User: A binder has to displace water from charged, polar and oily groups and offer each something in return. How can a nanobody do that on the mixed surface of this HTH merR-type domain-containing protein?

The target is: MVRRGTGMTIKEVSEQLEITQDTLRYYEKVGMIPPVTRTERGIRDYQEEDLEWVKLATCMRNAGLPVKVMIDYLNLYQQGNSTIQARCKLLKEQREKLLEQRKQIEETLERLNYKIARYEVAVETGKLTWDKE

The starting nanobody is: QVKLQQSGGGLVQPGGSLRLSCAASESISSSSVLGWYRQAPGNQRELVATINFNGITNYADSVKGRFTISRDNAKNTVYLQMNNLEPGDTAVYYCNLRRLGAFSEPREYWGQGTQVTVSS

Predicted structure:
Amino acid sequence: MVRRGTGMTIKEVSEQLEITQDTLRYYEKVGMIPPVTRTERGIRDYQEEDLEWVKLATCMRNAGLPVKVMIDYLNLYQQGNSTIQARCKLLKEQREKLLEQRKQIEETLERLNYKIARYEVAVETGKLTWDKE
Amino acid sequence: QVKLQQSGGGLVQPGGSLRLSCAASESISSSSVLGWYRQAPGNQRELVATINFNGITNYADSVKGRFTISRDNAKNTVYLQMNNLEPGDTAVYYCNLRRLGAFSEPREYWGQGTQVTVSS
């Protein structure tokens, strides 16, 4: 009926960010985001900070980062400035993995584009040929 | 709009104990770092203790073993148990709440302050 919290319900977050409610519950259950504030009635009441964590978790997961990495990052972050170096190292390692994945995707795309180009010719000629002399 | 209401404090003799309380007007369970700071006359405000939402604590060297920070998320309250008090602990004590975001400056809230006086 009438919303009582100062934040958003799980349904509202799900609709706004296009993330299923099951995924949002999963994020909290496994520790990818901090515990979400509840109303007195036990209903999730997502605050702006909770939404930032949800957005980060979703971004990293869409990029293929392991769940464990995200849990480790959050645990370090909440310990404060004493873990700044550890957090930086963790993020740099993930950046390097993403750069390698990008390179592999680019290489695969180049090979696929070559094959497509040969088929575009074959559609017109009726014969599939590859680069030879 | 988090409001922090402090209670406890007062006058004690050396070796005595006090328990400070700080009640928040909103939930403290997520994204919050709770802490106690103190300021003696003529000095800068200094950190005494912090507790994170998953229970990790940190203490200033001067209070280790004597002070204990704890929290009760159900009551939205943070506590500072102060044992074996010394005259050097005399100060105004402030509770502090920080809401940590992933991409934003922390939102920070302070209590009104509570006087602790340890008579020599």

Model: It needs to match both shape and chemistry. Every structure and outcome here is a model's plausible estimate, not a measurement. Each mutant is built on, and compared with, the best design so far, called the reference. Numbering runs sequentially along each chain, without an antibody scheme.

User: Is Ser30Gly with Gly101Ile and Ala102Thr a gain, a loss or neutral for binding?

Model: A predicted loss. It makes the binder's CDR1 loop more flexible and adds branched side chains to CDR3. Neither it nor the starting design has a reliable placement on the target, so contacts cannot explain the result.

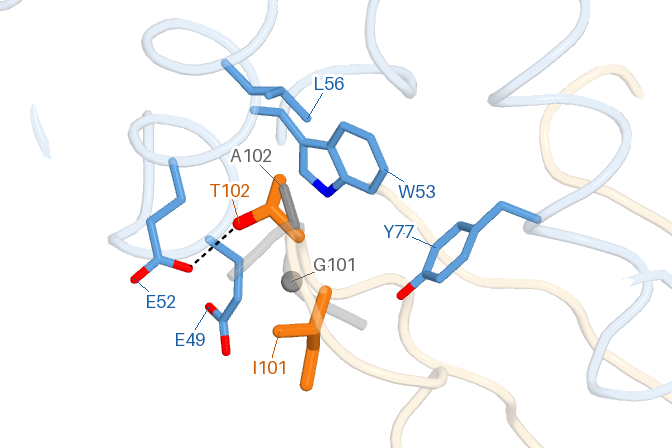
Ala102Thr and Gly101Ile with target Glu49, Glu52 and Trp53, showing old side chains in gray, new ones in orange and target residues in blue. Dashes in these pictures mark polar contacts in a single prediction; the description keeps to bonds found in a majority of the models.

User: Does the Ser31Thr, Arg99Thr, Leu100Gly and Gly101Asp mutant outperform the reference?

Model: No, it is predicted to underperform. CDR1 gains a methyl group, while CDR3 becomes more negative and loses an oily side chain. The placement remains uncertain, and the starting design stays.

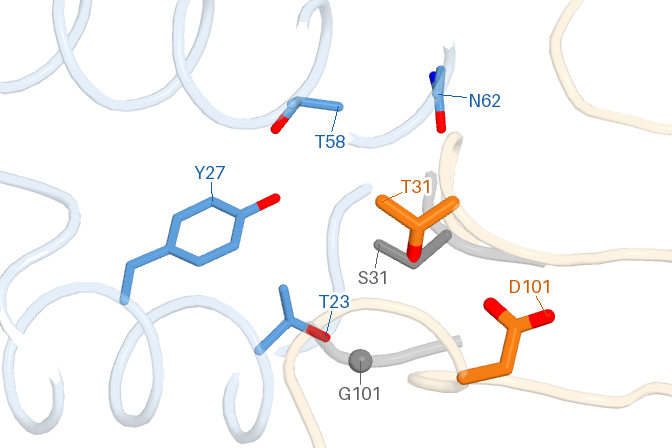
Gly101Asp and Ser31Thr with target Thr23, Tyr27, Thr58 and Asn62, the old binder overlaid on the new pose.

User: What is expected of Ser30His, Phe53Leu, Leu100Tyr and Ser104Lys?

Model: Binding is likely impaired. Aromatic rings enter CDR1 and CDR3, one leaves CDR2, and CDR3 gains a positive charge, still without a trustworthy interface to interpret.

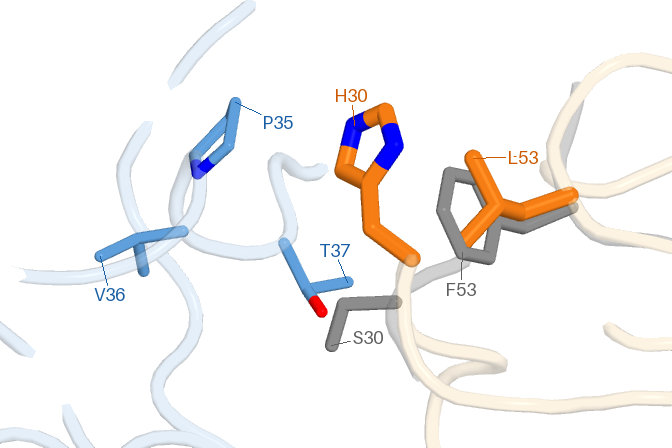
Phe53Leu and Ser30His with target Pro35, Val36 and Thr37, the old binder overlaid on the new pose.

User: How would you label Ser29Lys with Ser30Pro and Asn52Lys?

Model: A predicted gain, and the new reference. A defined interface now appears. In CDR1, Lys29 lies against target Glu49 and forms a salt bridge with it, while Pro30 rests on the target loop at Pro35, Val36 and Thr37. In CDR2, Lys52 hydrogen-bonds to target Gln78. Charge pairing and a stiffer CDR1 may both help, but their effects cannot be separated.

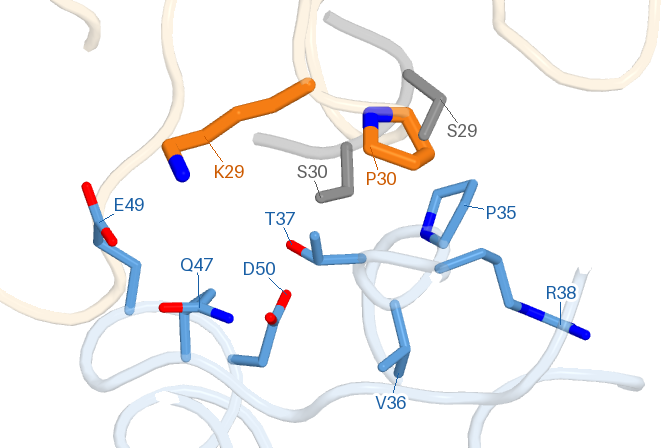
Ser30Pro and Ser29Lys with target Pro35, Val36, Thr37 and Glu49.

User: Does combining Arg99Thr, Ala102Pro, Ser104Ala and Glu105Asp beat that reference?

Model: No, it is predicted to fall far short. In the reference's CDR3, Arg99 and Glu105 form salt bridges with target Glu49 and Arg87, respectively. Ala102 nestles against target Glu52, Trp53 and Leu56, and the Ser104 backbone hydrogen-bonds to target Tyr77. The mutant cannot be placed reliably. Proline might distort the loop, though any of these replacements could contribute.

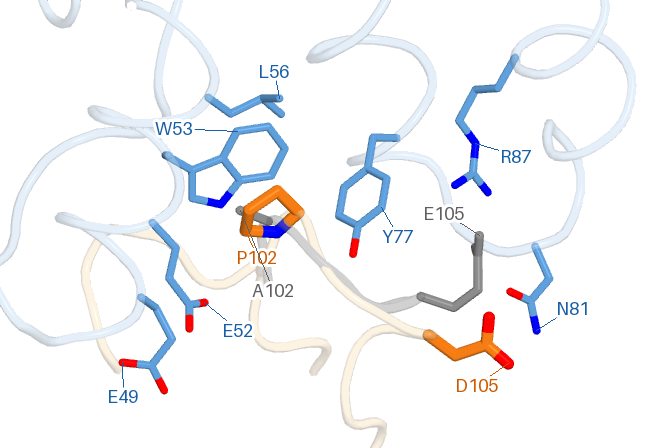
Ala102Pro and Glu105Asp with target Glu52, Trp53, Leu56 and Arg87.

User: What is the outlook for Arg98Thr, Phe103Asn and Glu105Gln?

Model: Binding is likely much impaired. Binder Arg98 normally hydrogen-bonds to the backbone of target Gln78 and leans on Gln79, Phe103 covers target Glu52 and Leu56, and Glu105 pairs with target Arg87. Removing reach, an aromatic face and charge together may explain why no dependable pose remains.

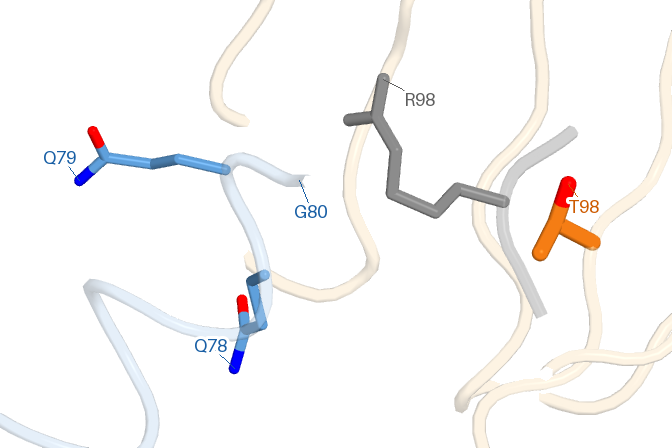
Arg98Thr with target Gln78, Gln79 and Gly80.

User: Is Asn54Glu alone a gain, a loss or neutral?

Model: A computed gain, which is carried forward. Asn54 in CDR2 has no consistent partner, and Glu54 only grazes target Pro35. Elsewhere, binder Val33 comes to rest against target Gln78. The binder may sit a little differently, since the glutamate's own contact explains little.

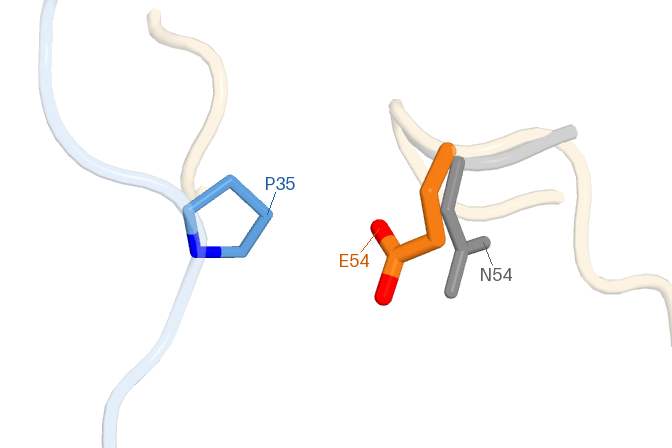
Asn54Glu with target Pro35.

User: Does Ser31Arg with Gly101Arg outperform the reference?

Model: Yes, it is predicted to, and both are kept. Ser31 in CDR1 simply lies against target Pro34. Arg31 retains that contact, hydrogen-bonds to target Thr37, and stretches along Glu49 and Asp50, forming salt bridges with them. In CDR3, Arg101 keeps glycine's backbone hydrogen bond to target Tyr77. Binder Lys29 and Pro30 lose their packing against target Glu49 and Thr37, respectively. A long, positive side chain suits this acidic patch, making Arg31 a plausible contributor, though it is not tested alone.

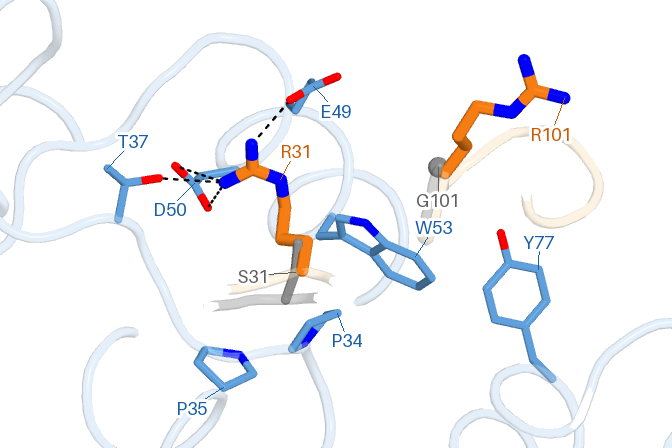
Ser31Arg and Gly101Arg with target Pro34, Thr37, Glu49, Asp50 and Tyr77.

User: What should Glu105Pro do to binding?

Model: It likely impairs it, so the reference stands. Glu105 in CDR3 brushes target Tyr77 and Asn81, whereas proline brushes only Tyr77. Such marginal contacts do not account for the result.

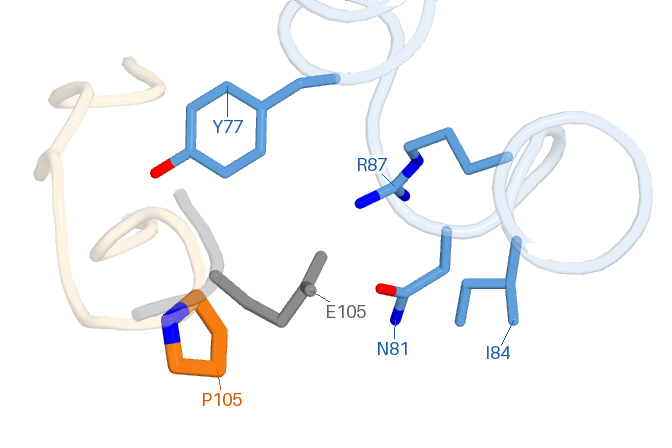
Glu105Pro with target Tyr77, Asn81, Ile84 and Arg87.

User: Which label fits Lys52Thr, Phe53Tyr and Arg107Tyr?

Model: A predicted loss. In CDR2, Lys52 hydrogen-bonds to target Asn75 and lies against Gln78, while the shorter threonine loses that bond and scarcely reaches Gln78. Tyr53 only skims target Pro35, where phenylalanine sits closely. In CDR3, Tyr107 grazes target Glu49, replacing an arginine with no steady partner. Binder Pro30 regains target Thr37, but looser CDR2 packing may outweigh that.

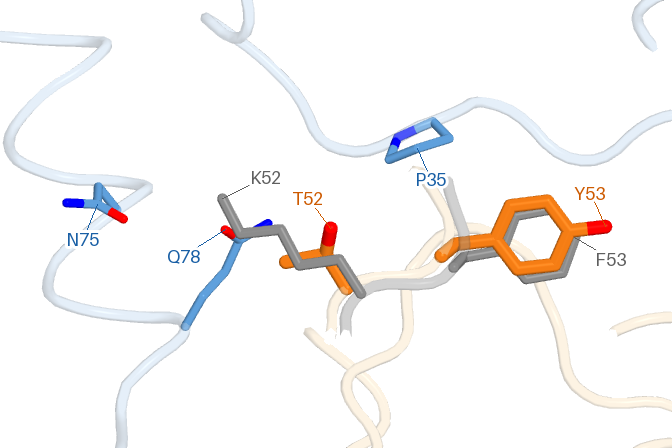
Lys52Thr and Phe53Tyr with target Pro35, Asn75 and Gln78.

User: Does Lys52Thr with Arg99Asp, Leu100Met and Glu105Pro do better than the reference?

Model: Yes, it is predicted to, and it becomes the reference. Thr52 gives up the bond to target Asn75 but stays against Gln78. In CDR3, Leu100 contacts target Pro34, Trp53, Tyr77 and Gln78; Met100 keeps the Tyr77 packing and hydrogen-bonds through its backbone to Trp53. Pro105 again just brushes target Tyr77. Asp99 replaces an arginine that now lacks a steady partner, bringing a potentially repulsive charge near target Glu49.

Elsewhere, Pro30 regains target Thr37, Arg31 adds a backbone-to-backbone hydrogen bond with target Pro35, and Asn58 meets target Gln79. Arg31 and Arg98 lose packing against target Asp50 and Gly80, respectively. The benefit may come from this overall resettling. Lys52Thr and Glu105Pro also occur in losing mutants, so being kept does not show that either helps.

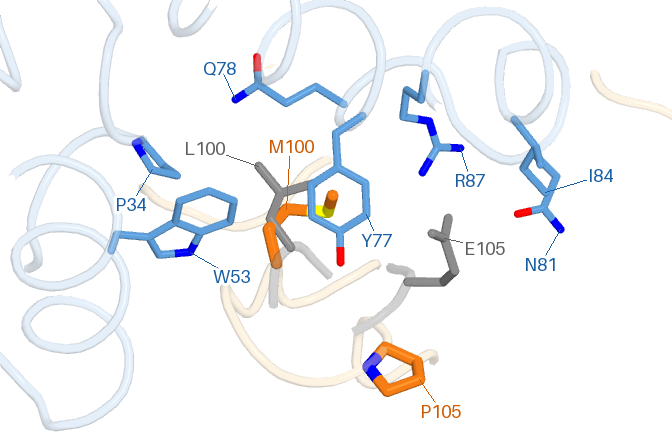
Leu100Met and Glu105Pro with target Pro34, Trp53, Tyr77 and Gln78.

User: What is the expected outcome of Asn58Gly, Arg101Ser and Ser104Leu?

Model: Binding is likely far weaker. In the reference, Asn58 rests on target Gln79, Arg101 now lies along target Glu49, and the Ser104 backbone bonds to target Tyr77. The mutant has no convincing placement. Shortening side chains may remove support, and leucine may crowd CDR3.

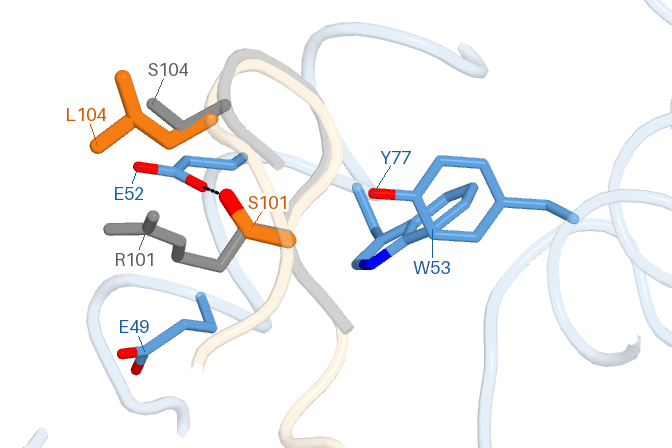
Arg101Ser and Ser104Leu with target Glu49, Glu52, Trp53 and Tyr77.

User: Gain, loss or neutral for Arg31Lys, Thr52Trp and Pro105Asp?

Model: A large predicted loss. Lys31 preserves the salt bridges to target Glu49 and Asp50 and the bond to Thr37, but loses the Pro34 packing and the backbone bond to Pro35. Trp52 extends beyond threonine's contact with target Gln78 to Pro34 and Leu74, while Asp105 loses proline's light touch on target Tyr77.

Binder Lys29 gains a salt bridge to target Glu49, and Thr50 and Asn58 hydrogen-bond to target Gln78 and Gln79, respectively. However, Pro30 leaves target Val36 and Thr37, and Glu54 leaves target Pro35. The fit against that loop may matter more than the added contacts.

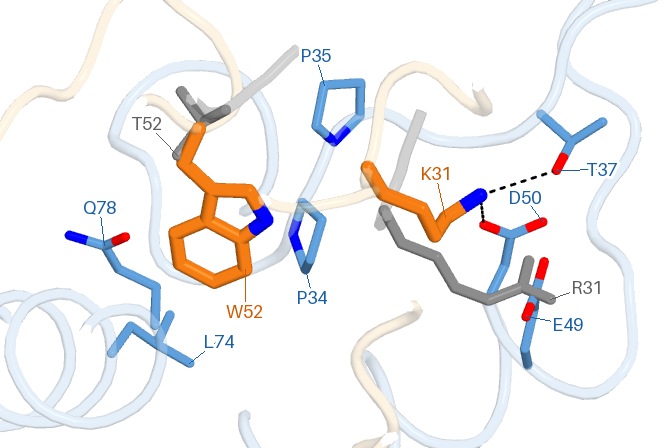
Arg31Lys and Thr52Trp with target Pro34, Glu49, Asp50, Leu74 and Gln78.

User: Does Lys29Ser with Arg31Ile outperform the reference?

Model: No, it is predicted to underperform badly, and its position becomes uncertain. Lys29 only grazes target Thr37, whereas Arg31 links the target's loop to its acidic patch. Isoleucine offers neither charge nor side-chain hydrogen bonds, making it the likelier cause, although both replacements remove positive charge.

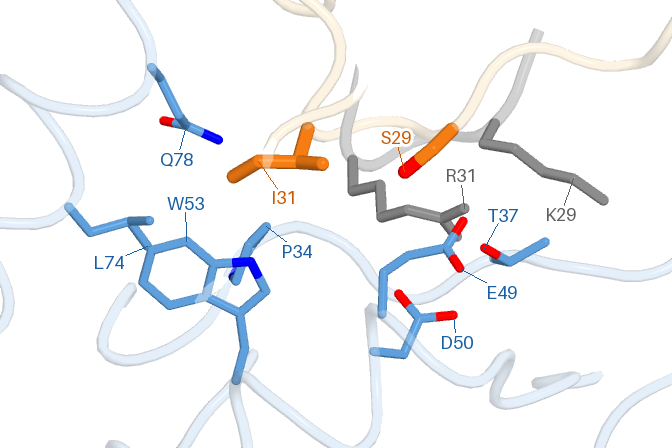
Arg31Ile and Lys29Ser with target Pro34, Thr37, Glu49 and Asp50.

User: What is expected from Arg31Ile, Arg98Leu, Ala102Leu and Arg107His?

Model: Binding is likely severely impaired, with no reliable pose. The new side chains are poorly suited to reproduce Arg31's network, Arg98's bond to the target Gln78 backbone, or the salt bridge Arg107 now makes with target Glu49. Leucine may also be too large for Ala102's place against the target helix. No single cause is isolated.

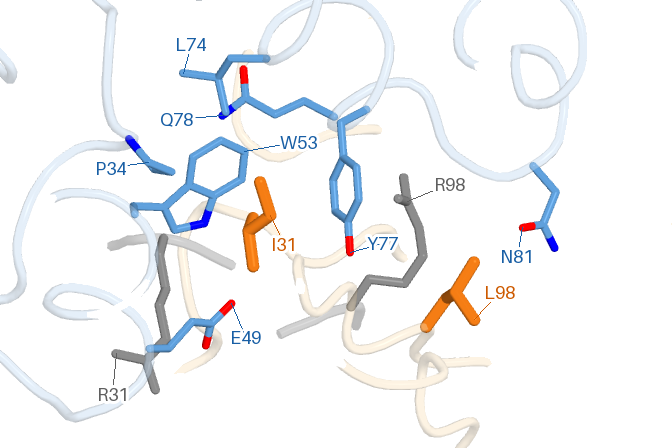
Arg31Ile and Arg98Leu with target Pro34, Glu49, Tyr77 and Gln78.

User: Which design comes out best overall?

Model: The one carrying Ser29Lys, Ser30Pro, Ser31Arg, Asn52Thr, Asn54Glu, Arg99Asp, Leu100Met, Gly101Arg and Glu105Pro. It is predicted to bind far better than the start, with a confidently modelled interface.

Its sequence is: QVKLQQSGGGLVQPGGSLRLSCAASESIKPRSVLGWYRQAPGNQRELVATITFEGITNYADSVKGRFTISRDNAKNTVYLQMNNLEPGDTAVYYCNLRDMRAFSPPREYWGQGTQVTVSS

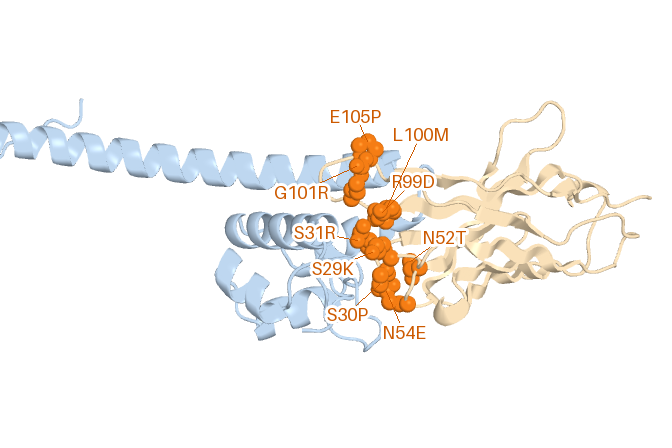
The whole final complex, with the target pale blue, the binder pale orange and side chains that differ from the start as orange spheres.

User: What does this target want from a binder?

Model: The predictions favor a CDR1 fitted to the target loop from Pro34 to Thr37, with a rigid Pro30 and a long, positive Arg31 reaching target Glu49 and Asp50. Binder Arg101 and Arg107 also meet Glu49.

In CDR3, they favor a small Ala102 and aromatic Phe103 against the target helix bearing Glu52, Trp53 and Leu56. Nonpolar Met100 and Pro106 rest on target Tyr77, which also bonds to the Ser104 backbone, while Arg98 reaches the target Gln78 backbone. Compact Val33 and Thr52 sit against Gln78, Asn58 against target Gln79, and Phe53 and Glu54 against target Pro35.

Most of these preferences are inferred from combined replacements. With that caution, the predictions argue against replacing Arg31 or Arg98, enlarging Ala102, or adding contacts at the expense of the fit to the target's loop.